Side-chain replacements in a nanobody modelled against elongation factor Ts

The target was elongation factor Ts from an Actinomycetes bacterium, possibly a single domain of it: MIDGYSHPPANKLGVLVQVRGGSDEIARKLAMHIAASPATRWIGREDVPEDVVTAEREIYTNSDEVQSKPEQAREKIVEGMLNKRFFAEQVLVDQPWIHETSKSVGEVLGEQGAEVLEFERLQLG

The starting binder was a 113-residue nanobody: QVQLQESGGGLVQAGGSLRLSCAASGNTSRLFVMGWYRQAPGKEREFVAAIAGDDFTMYADSVKGRFTISRDNAKNTVYLQMNSLKPEDTAVYYCASRMREYWGQGTQVTVSS

Predicted starting complex, target first:
């Protein structure tokens, strides 16, 4: 299933998305979500290169925020930061669903048996 | 593994036309969204046109009405028909696929006034 979305009012941003399963409506709502989520880079966590995750973890580990904490607590804090500041922002299925922010995109797709295969955000103007 | 090869670039006078081709080889079963991008000297690479599936198309505003993207799935080839060319269309044109994971090496289009 394919849907395209041109973001009003100026229609300067286009989104193309391919969804397997689910309703026609889910593909349209997903394209709207992706348009509203400029930080999205990957569909799922498995799509993020390991060296990217490692580099991000090192940034948090070396931050003043983490280094000011007891050593025994640092690993858990870093993993929480990674989940909240990296995965929840840049990985589509981990993002809060803009149409109901109490659910993740992944939860909504799972409820409909839907899967995102590919997306593109395109600068039209 | 996918390889993309652009062809059809060249020198043309303003108002003229060119047709670019992008031949895909390798594991082409995953080439759902194909697109054309371009980069002029000193500028960032910008979107030109995209096709999803057989005929779902989007165009940058600067080329809409003048350029047409199409594909021939039997030949694994995407085309960009460029009409009413302007000097500002001068750039290296790149073919790309699958969230820009695969890129061709580019073909030069030069539009003289």
């Amino acid at each position: 299933m394919i849907d395209g979305y041109s973001h009003p009012p100026a229609n300067k941003l286009g989104v193309l998305v391919q969804v397997r399963g689910g309703s026609d409506e889910i593909a349209r709502k997903l394209a709207m979500h992706i348009a509203a989520s400029p930080a999205t880079r990957w569909i799922g966590r498995e799509d993020v290169p390991e060296d990217v995750v490692t580099a991000e973890r090192e940034i948090y580990t070396n931050s003043d925020e983490v280094q000011s904490k007891p050593e025994q607590a640092r690993e858990k804090i870093v993993e929480g930061m990674l989940n909240k500041r990296f995965f929840a922002e840049q990985v589509l299925v981990d993002q809060p669903w803009i149409h109901e922010t109490s659910k993740s995109v992944g939860e909504v797709l799972g409820e409909q048996g839907a899967e995102v295969l590919e997306f593109e955000r395109l600068q039209l103007g | 593994q996918v390889q993309l090869q652009e062809s059809g670039g060249g020198l043309v006078q303003a108002g003229g036309s060119l047709r670019l081709s992008c031949a895909a080889s390798g594991n082409t079963s995953r080439l759902f969204v194909m697109g054309w991008y371009r980069q002029a000297p000193g500028k960032e690479r910008e979107f030109v046109a995209a096709i999803a599936g057989d005929d779902f198309t989007m165009y940058a505003d600067s080329v809409k009405g003048r350029f047409t993207i199409s594909r021939d799935n039997a030949k694994n080839t995407v085309y960009l028909q460029m009409n009413s060319l302007k000097p500002e269309d001068t750039a290296v044109y790149y073919c790309a696929s699958r969230m820009r994971e695969y890129w061709g090496q580019g073909t030069q289009v030069t539009v003289s006034s």

The site consisted mainly of target strands bearing the hydrophobic residues I2, L16 and L122 and the acidic pair E118 and E120. In the starting design, binder F56 and M58 in CDR2 covered the area around target G4 and L16, while F32 and V33 in CDR1 both reached target E118. In CDR3, M99 lay along target residues 118 to 120, and R100 formed a salt bridge with target E120. The binder's framework contributed F47, against target L122 and L124, and D61, which met target K12, L124 and G125.

All structures were predicted, and the binding outcomes were computed from them rather than measured. Residues were numbered sequentially along each chain, with no antibody scheme. Each mutant was made from the running best, initially the starting design, and compared with it.

The A52V replacement in CDR2 was computed to be strongly unfavorable. Alanine had only grazed target I2 and L16, and with valine the binder could not be placed reliably. No new contacts could therefore be read, but the position may have had too little room for a branched side chain.

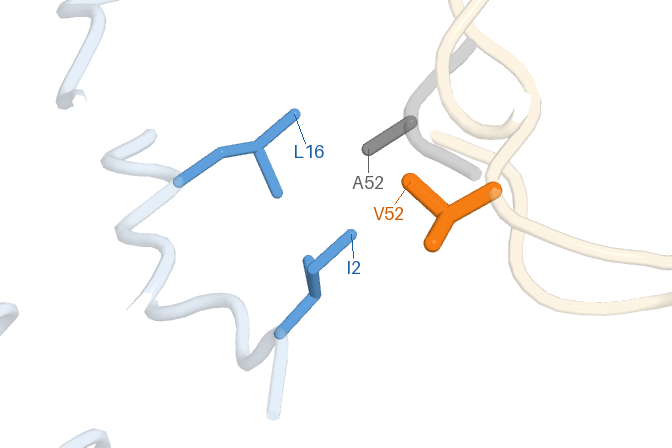
Binder A52V beside target I2 and L16, with the old side chain in gray, the new one in orange and target residues in blue. Each close-up shows one of several predicted models, with close polar atoms joined by dashes; some don't hold up in repeat predictions, and the text doesn't count them.

The CDR1 mutant F32Y was predicted to bind more weakly. Phenylalanine had rested against target I2, Q18 and E118, whereas tyrosine kept only the first two. Binder V33 also lost target E120, and binder M58 lost target G4, suggesting that accommodating the hydroxyl shifted the wider interface.

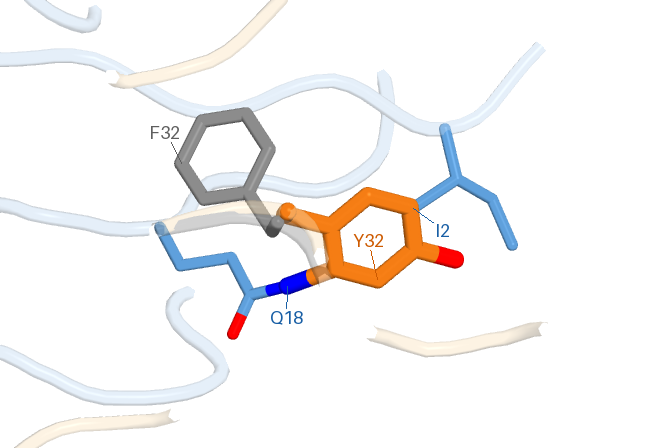
F32Y with target I2 and Q18, the old binder superimposed on the new pose.

In CDR3, M99R left predicted binding essentially unchanged and was not kept. Arginine preserved the packing on target F119 and E120 and the backbone hydrogen bond to E120, and turned the contact with target E118 into a salt bridge. Binder V33 lost its own contact with E118, which may have offset the new charge pair.

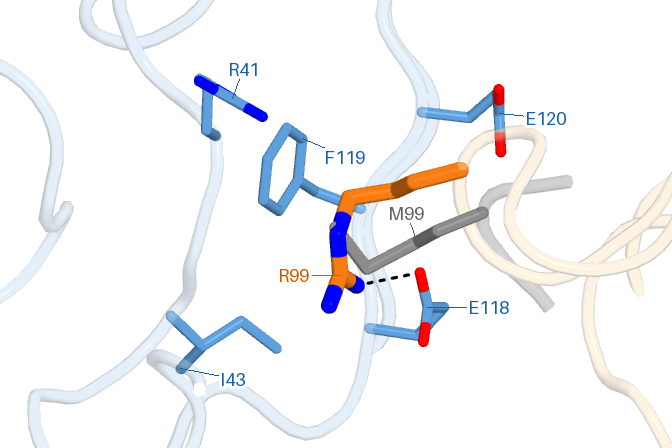
M99R with target R41, I43, E118, F119 and E120.

V33I in CDR1 was expected to enhance affinity, and this mutant became the running best. Isoleucine retained valine's contacts with target L16, E118 and E120, and added packing on F119 and a backbone hydrogen bond to E118. The extra carbon probably filled a small space against the strand while preserving the branched shape.

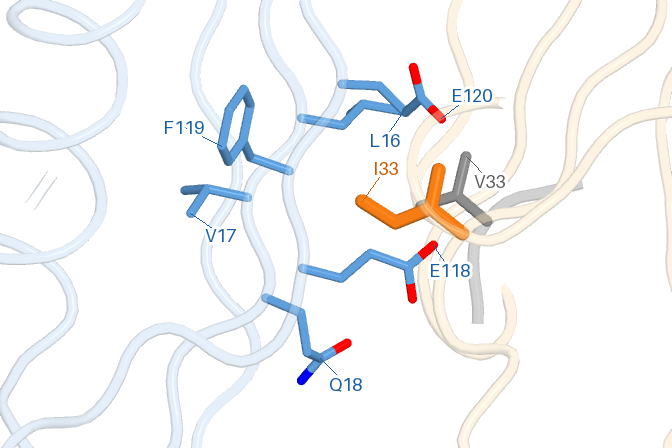
V33I with target L16, V17, Q18 and E118 to E120.

The predicted effect of Y59I in CDR2 was neutral, so tyrosine stayed. Both side chains made only marginal contact with target L124. Binder D61 gained packing on that leucine, without evident benefit.

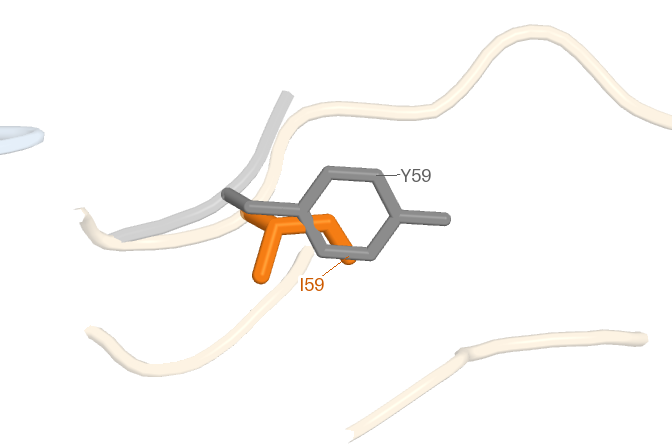
Y59I, with no target residue near enough to be drawn.

T57A, also in CDR2, made no appreciable difference to computed binding and was not retained. Neither threonine nor alanine held a steady contact with the target, consistent with a side chain that contributed little despite lying between two interface residues.

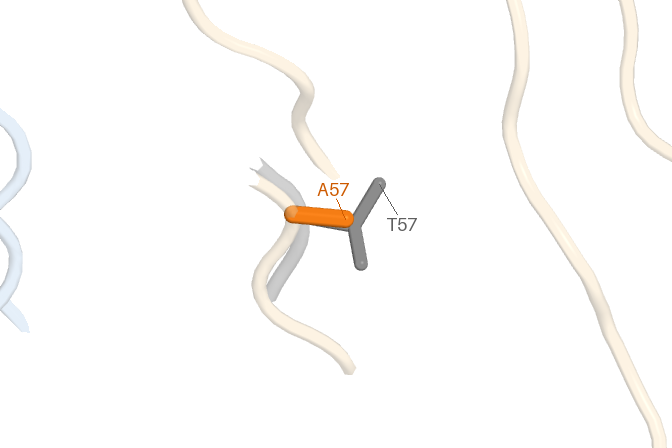
T57A, with no target residue within drawing range.

The CDR2 mutant G53R was predicted to bind about as well as the running best, which it did not displace. Glycine had brushed target Q18, and the much longer arginine merely brushed I2 and Q18. Elsewhere, binder M58 gained target S6 while binder R100 lost a backbone hydrogen bond to target E120. The arginine apparently found room but no useful partner.

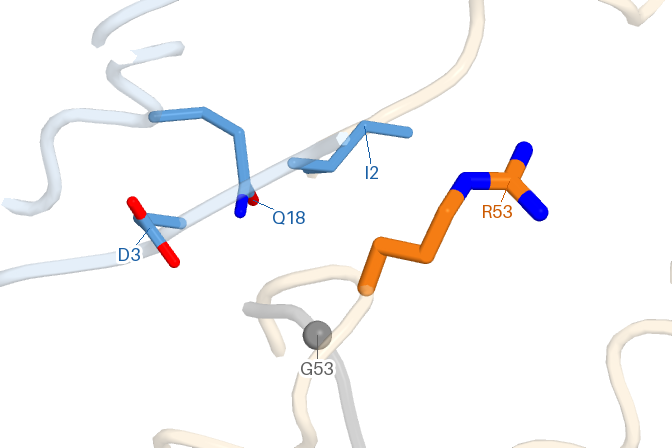
G53R near target I2, D3 and Q18.

M58H in CDR2 was predicted to impair binding severely. Methionine had packed among target Y5, G14, V15, L16 and L122, and the histidine mutant yielded no trustworthy binding pose. A flexible, nonpolar chain can adapt to such a largely hydrophobic surface, which a shorter, rigid and more polar imidazole side chain probably could not do.

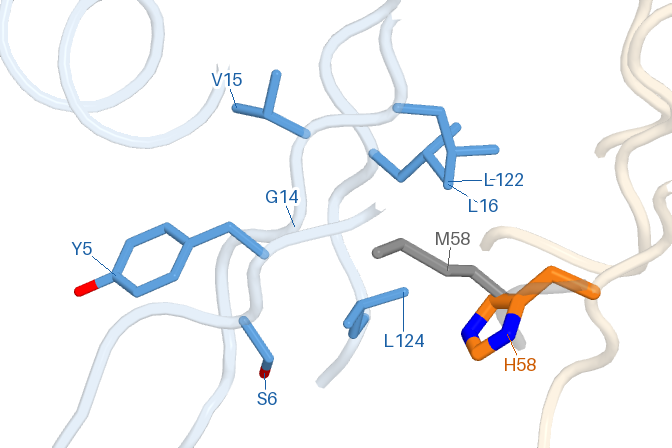
M58H among target Y5, S6, G14, V15, L16, L122 and L124.

R98P in CDR3 was computed to be favorable and joined V33I in the running best. Arginine had made a backbone hydrogen bond to target E118, whereas proline lay against target E120. Binder A50 gained packing on target L122, binder S97 a hydrogen bond to E118, and binder M99 traded target I43 for R41. The salt bridge from binder D61 to target K12 disappeared, as did the backbone hydrogen bond from binder R100 to E120. Proline restricts backbone rotation, so these scattered changes may have reflected a loop shape that seated the binder better.

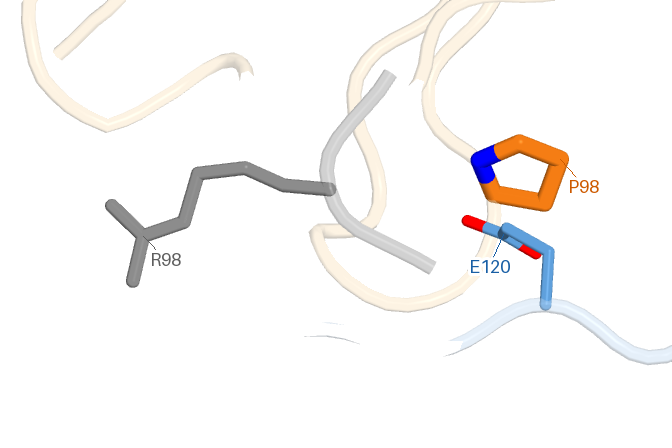
R98P with target E120, the old binder superimposed on the new pose.

G53A was expected to leave affinity much as it was, and glycine was kept. Alanine lightly touched target Q18 as well as I2, which glycine had already skimmed, while binder F56 lost target D3. As with arginine, a side chain here added no firm contact.

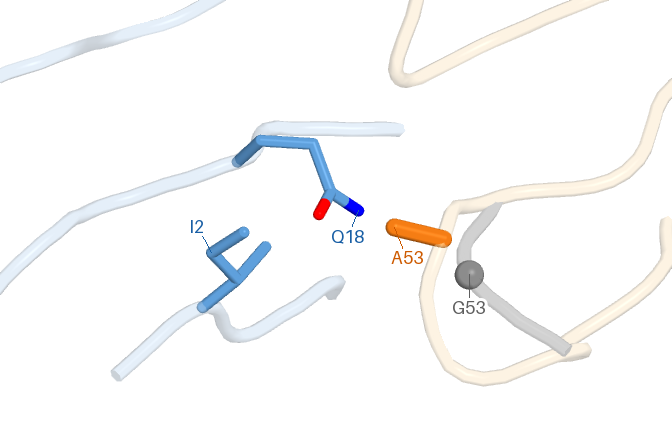
G53A near target I2 and Q18.

M99R, now made alongside I33 and P98, had a positive predicted effect and was carried forward. Like methionine, arginine packed on target F119 and E120 and made a backbone hydrogen bond to E120. It also formed a salt bridge with target E118, reached I43, and replaced packing on R41 with a hydrogen bond to that residue's backbone. Binder F32, I33 and S97 gave up hydrogen bonds to E118. Because the same replacement had been neutral in the starting design, its benefit evidently depended on one or both intervening changes, perhaps through the adjacent proline positioning the arginine.

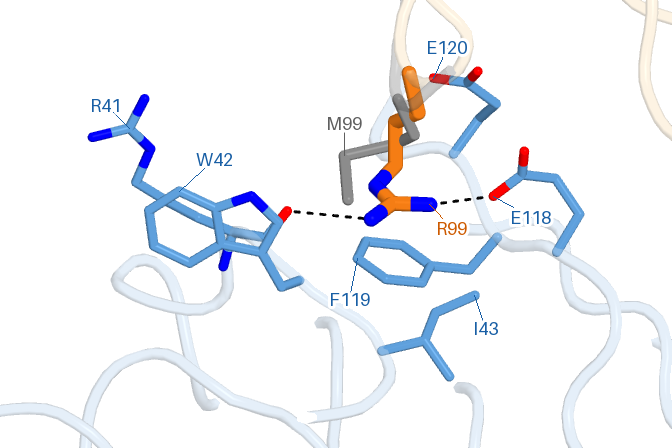
M99R with target R41 to I43 and E118 to E120.

R99S was expected to reduce affinity. Serine hydrogen-bonded to target E120 and the backbone of F119, but lost arginine's packing on I43, F119 and E120, its bond to R41 and its salt bridge with E118. Binder A50 and M58 also parted from target L122 and V15, respectively. Although binder F32 and I33 regained backbone hydrogen bonds to E118, the added polar contacts seemed unable to substitute for the packing of a larger side chain.

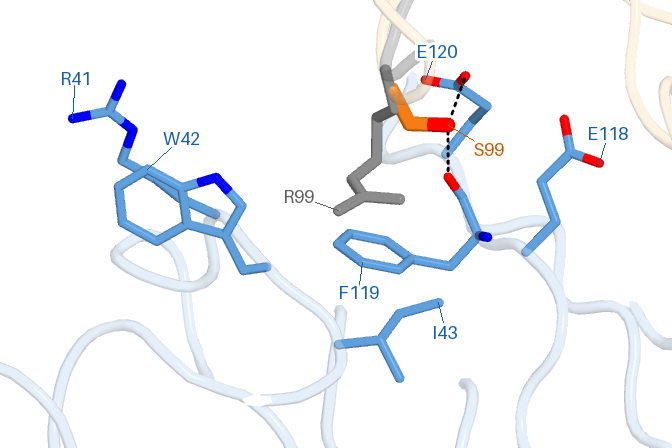
R99S with target R41 to I43 and E118 to E120.

For I33F, the predicted effect was negative. Phenylalanine kept isoleucine's contacts with target L16, E118, F119 and E120 and extended to V17 and Q18. However, binder F32 lost target L117 and E118, and binder F56 lost target I2. The ring appeared to gain its contacts at the expense of other residues, suggesting that isoleucine was near the useful size limit.

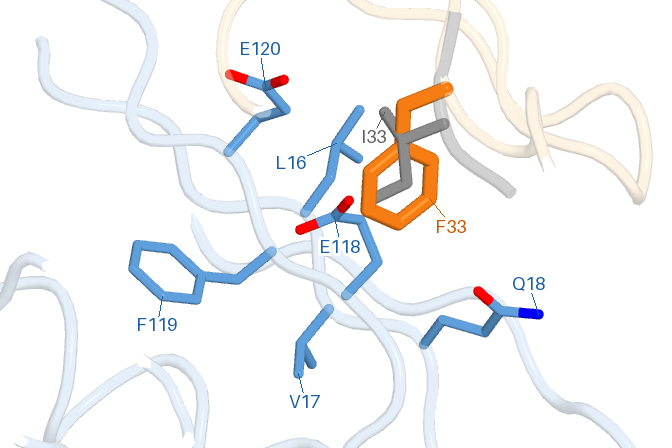
I33F with target L16 to Q18 and E118 to E120.

The P98W mutant was predicted to bind far more weakly. Tryptophan leaned on target E118, where proline had met E120. Binder I33 and R100 gained polar contacts with these glutamates, including a salt bridge from R100 to E120, but binder F32, A50 and M58 lost packing on target E118, L122 and V15, respectively. Added bulk, loss of the proline constraint, or both may have unseated the binder.

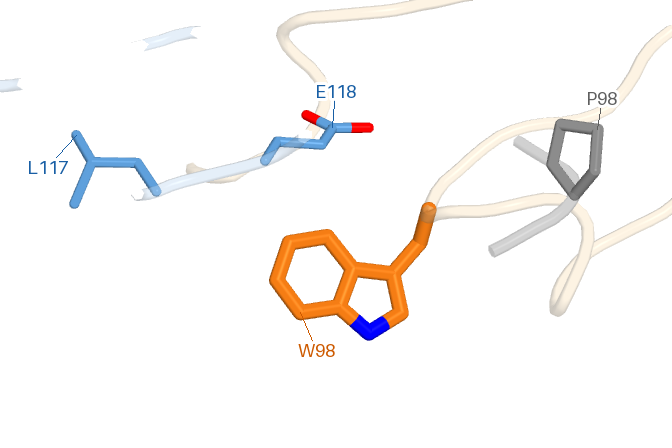
P98W with target L117 and E118, the old binder superimposed on the new pose.

R99I was computed to be roughly neutral, and arginine remained. Isoleucine packed on target I43, E118, F119 and E120 and kept the backbone hydrogen bond to E120, though it could form neither the salt bridge nor the bond to R41. Binder F32 and I33 recovered backbone hydrogen bonds to E118, and binder A50 lost target L122. Taken with the serine result, this suggested that charge was dispensable provided the side chain packed well, including against I43.

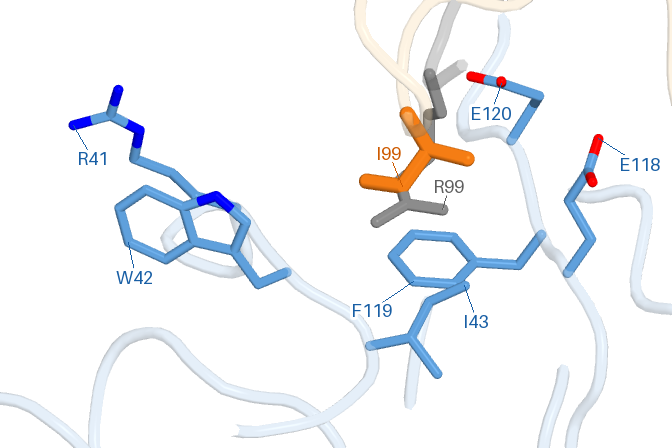
R99I with target R41 to I43 and E118 to E120.

P98Y was expected to reduce affinity sharply. Tyrosine exchanged proline's packing on target E120 for a backbone hydrogen bond to E118, and binder F32, I33 and R100 also gained backbone hydrogen bonds to the acidic pair. Meanwhile, binder R99 lost its salt bridge, and binder A50 and M58 again lost target L122 and V15. Both aromatic mutants thus supported the inference that proline's compact, constrained shape mattered more than additional hydrogen bonds.

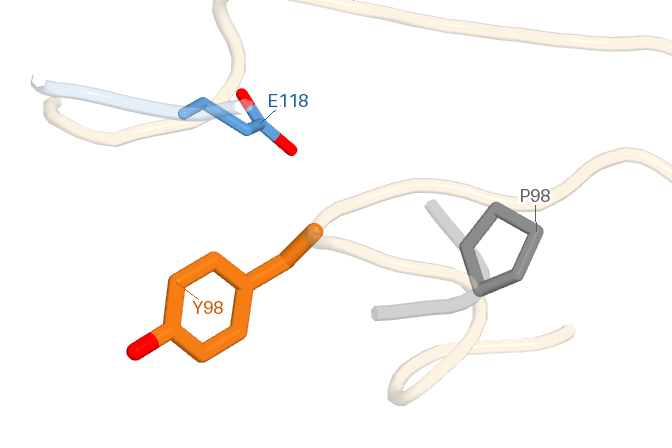
P98Y with target E118, the old binder superimposed on the new pose.

Y59R was predicted to impair binding. Arginine, like tyrosine, scarcely reached target L124, so the local contacts did not explain the result. Binder F32 gained target I2 but lost L117 and E118, pointing to a possible indirect effect.

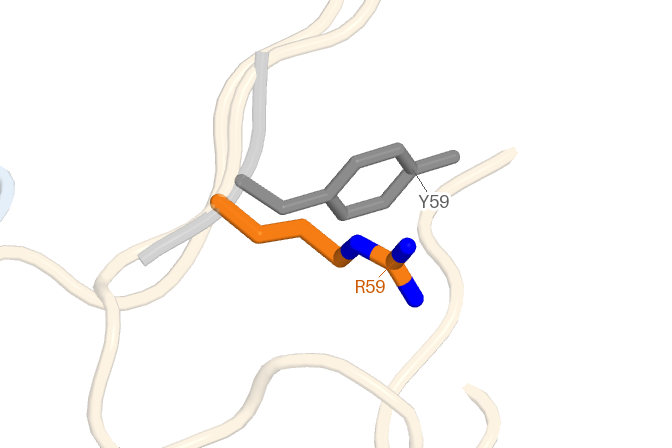
Y59R, with no target residue close enough to be shown.

The best design overall carried V33I, R98P and M99R and was predicted to bind much more tightly than the starting nanobody. Its sequence was: QVQLQESGGGLVQAGGSLRLSCAASGNTSRLFIMGWYRQAPGKEREFVAAIAGDDFTMYADSVKGRFTISRDNAKNTVYLQMNSLKPEDTAVYYCASPRREYWGQGTQVTVSS

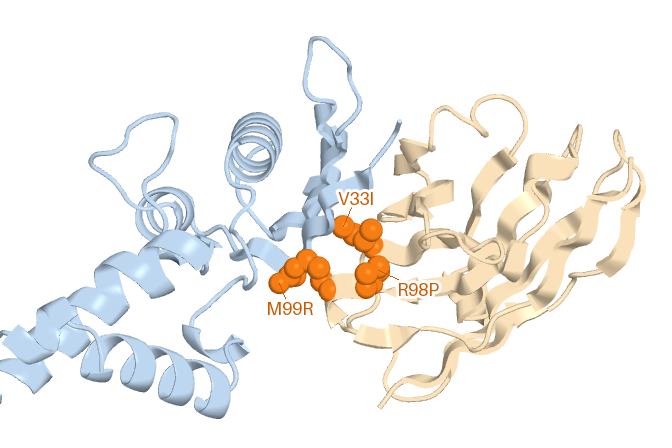
The final complex, with the target in pale blue, the binder in pale orange and the side chains that differ from the start as orange spheres.

Taken together, the predictions favored a binder that covered the target's strands with closely fitted nonpolar side chains. Binder M58 spanned target G4, Y5, G14, V15, L16 and L122, and was strongly preferred to histidine. At binder position 33, isoleucine suited the surface between target L16 and E120 better than the smaller valine or larger phenylalanine. Position 32 favored phenylalanine over tyrosine, and loss of its packing on target E118 recurred in several unfavorable mutants. Binder F47, A50, F56, D61 and R100 also carried the final interface, but were never replaced, so their preferences remained untested.

Beside target E118 and E120, the predictions favored proline at binder position 98, followed by a residue able to pack on target I43, F119 and E120, with arginine and isoleucine serving about equally. They weighed most heavily against valine at binder position 52, histidine at 58 and large aromatic residues at 98, and also against serine at 99 and arginine at 59. The replacements tried at 53 and 57 offered nothing. Extra hydrogen bonds or salt bridges to the acidic pair did not by themselves improve predicted binding, and were best judged together with the packing gained or lost across the rest of the interface.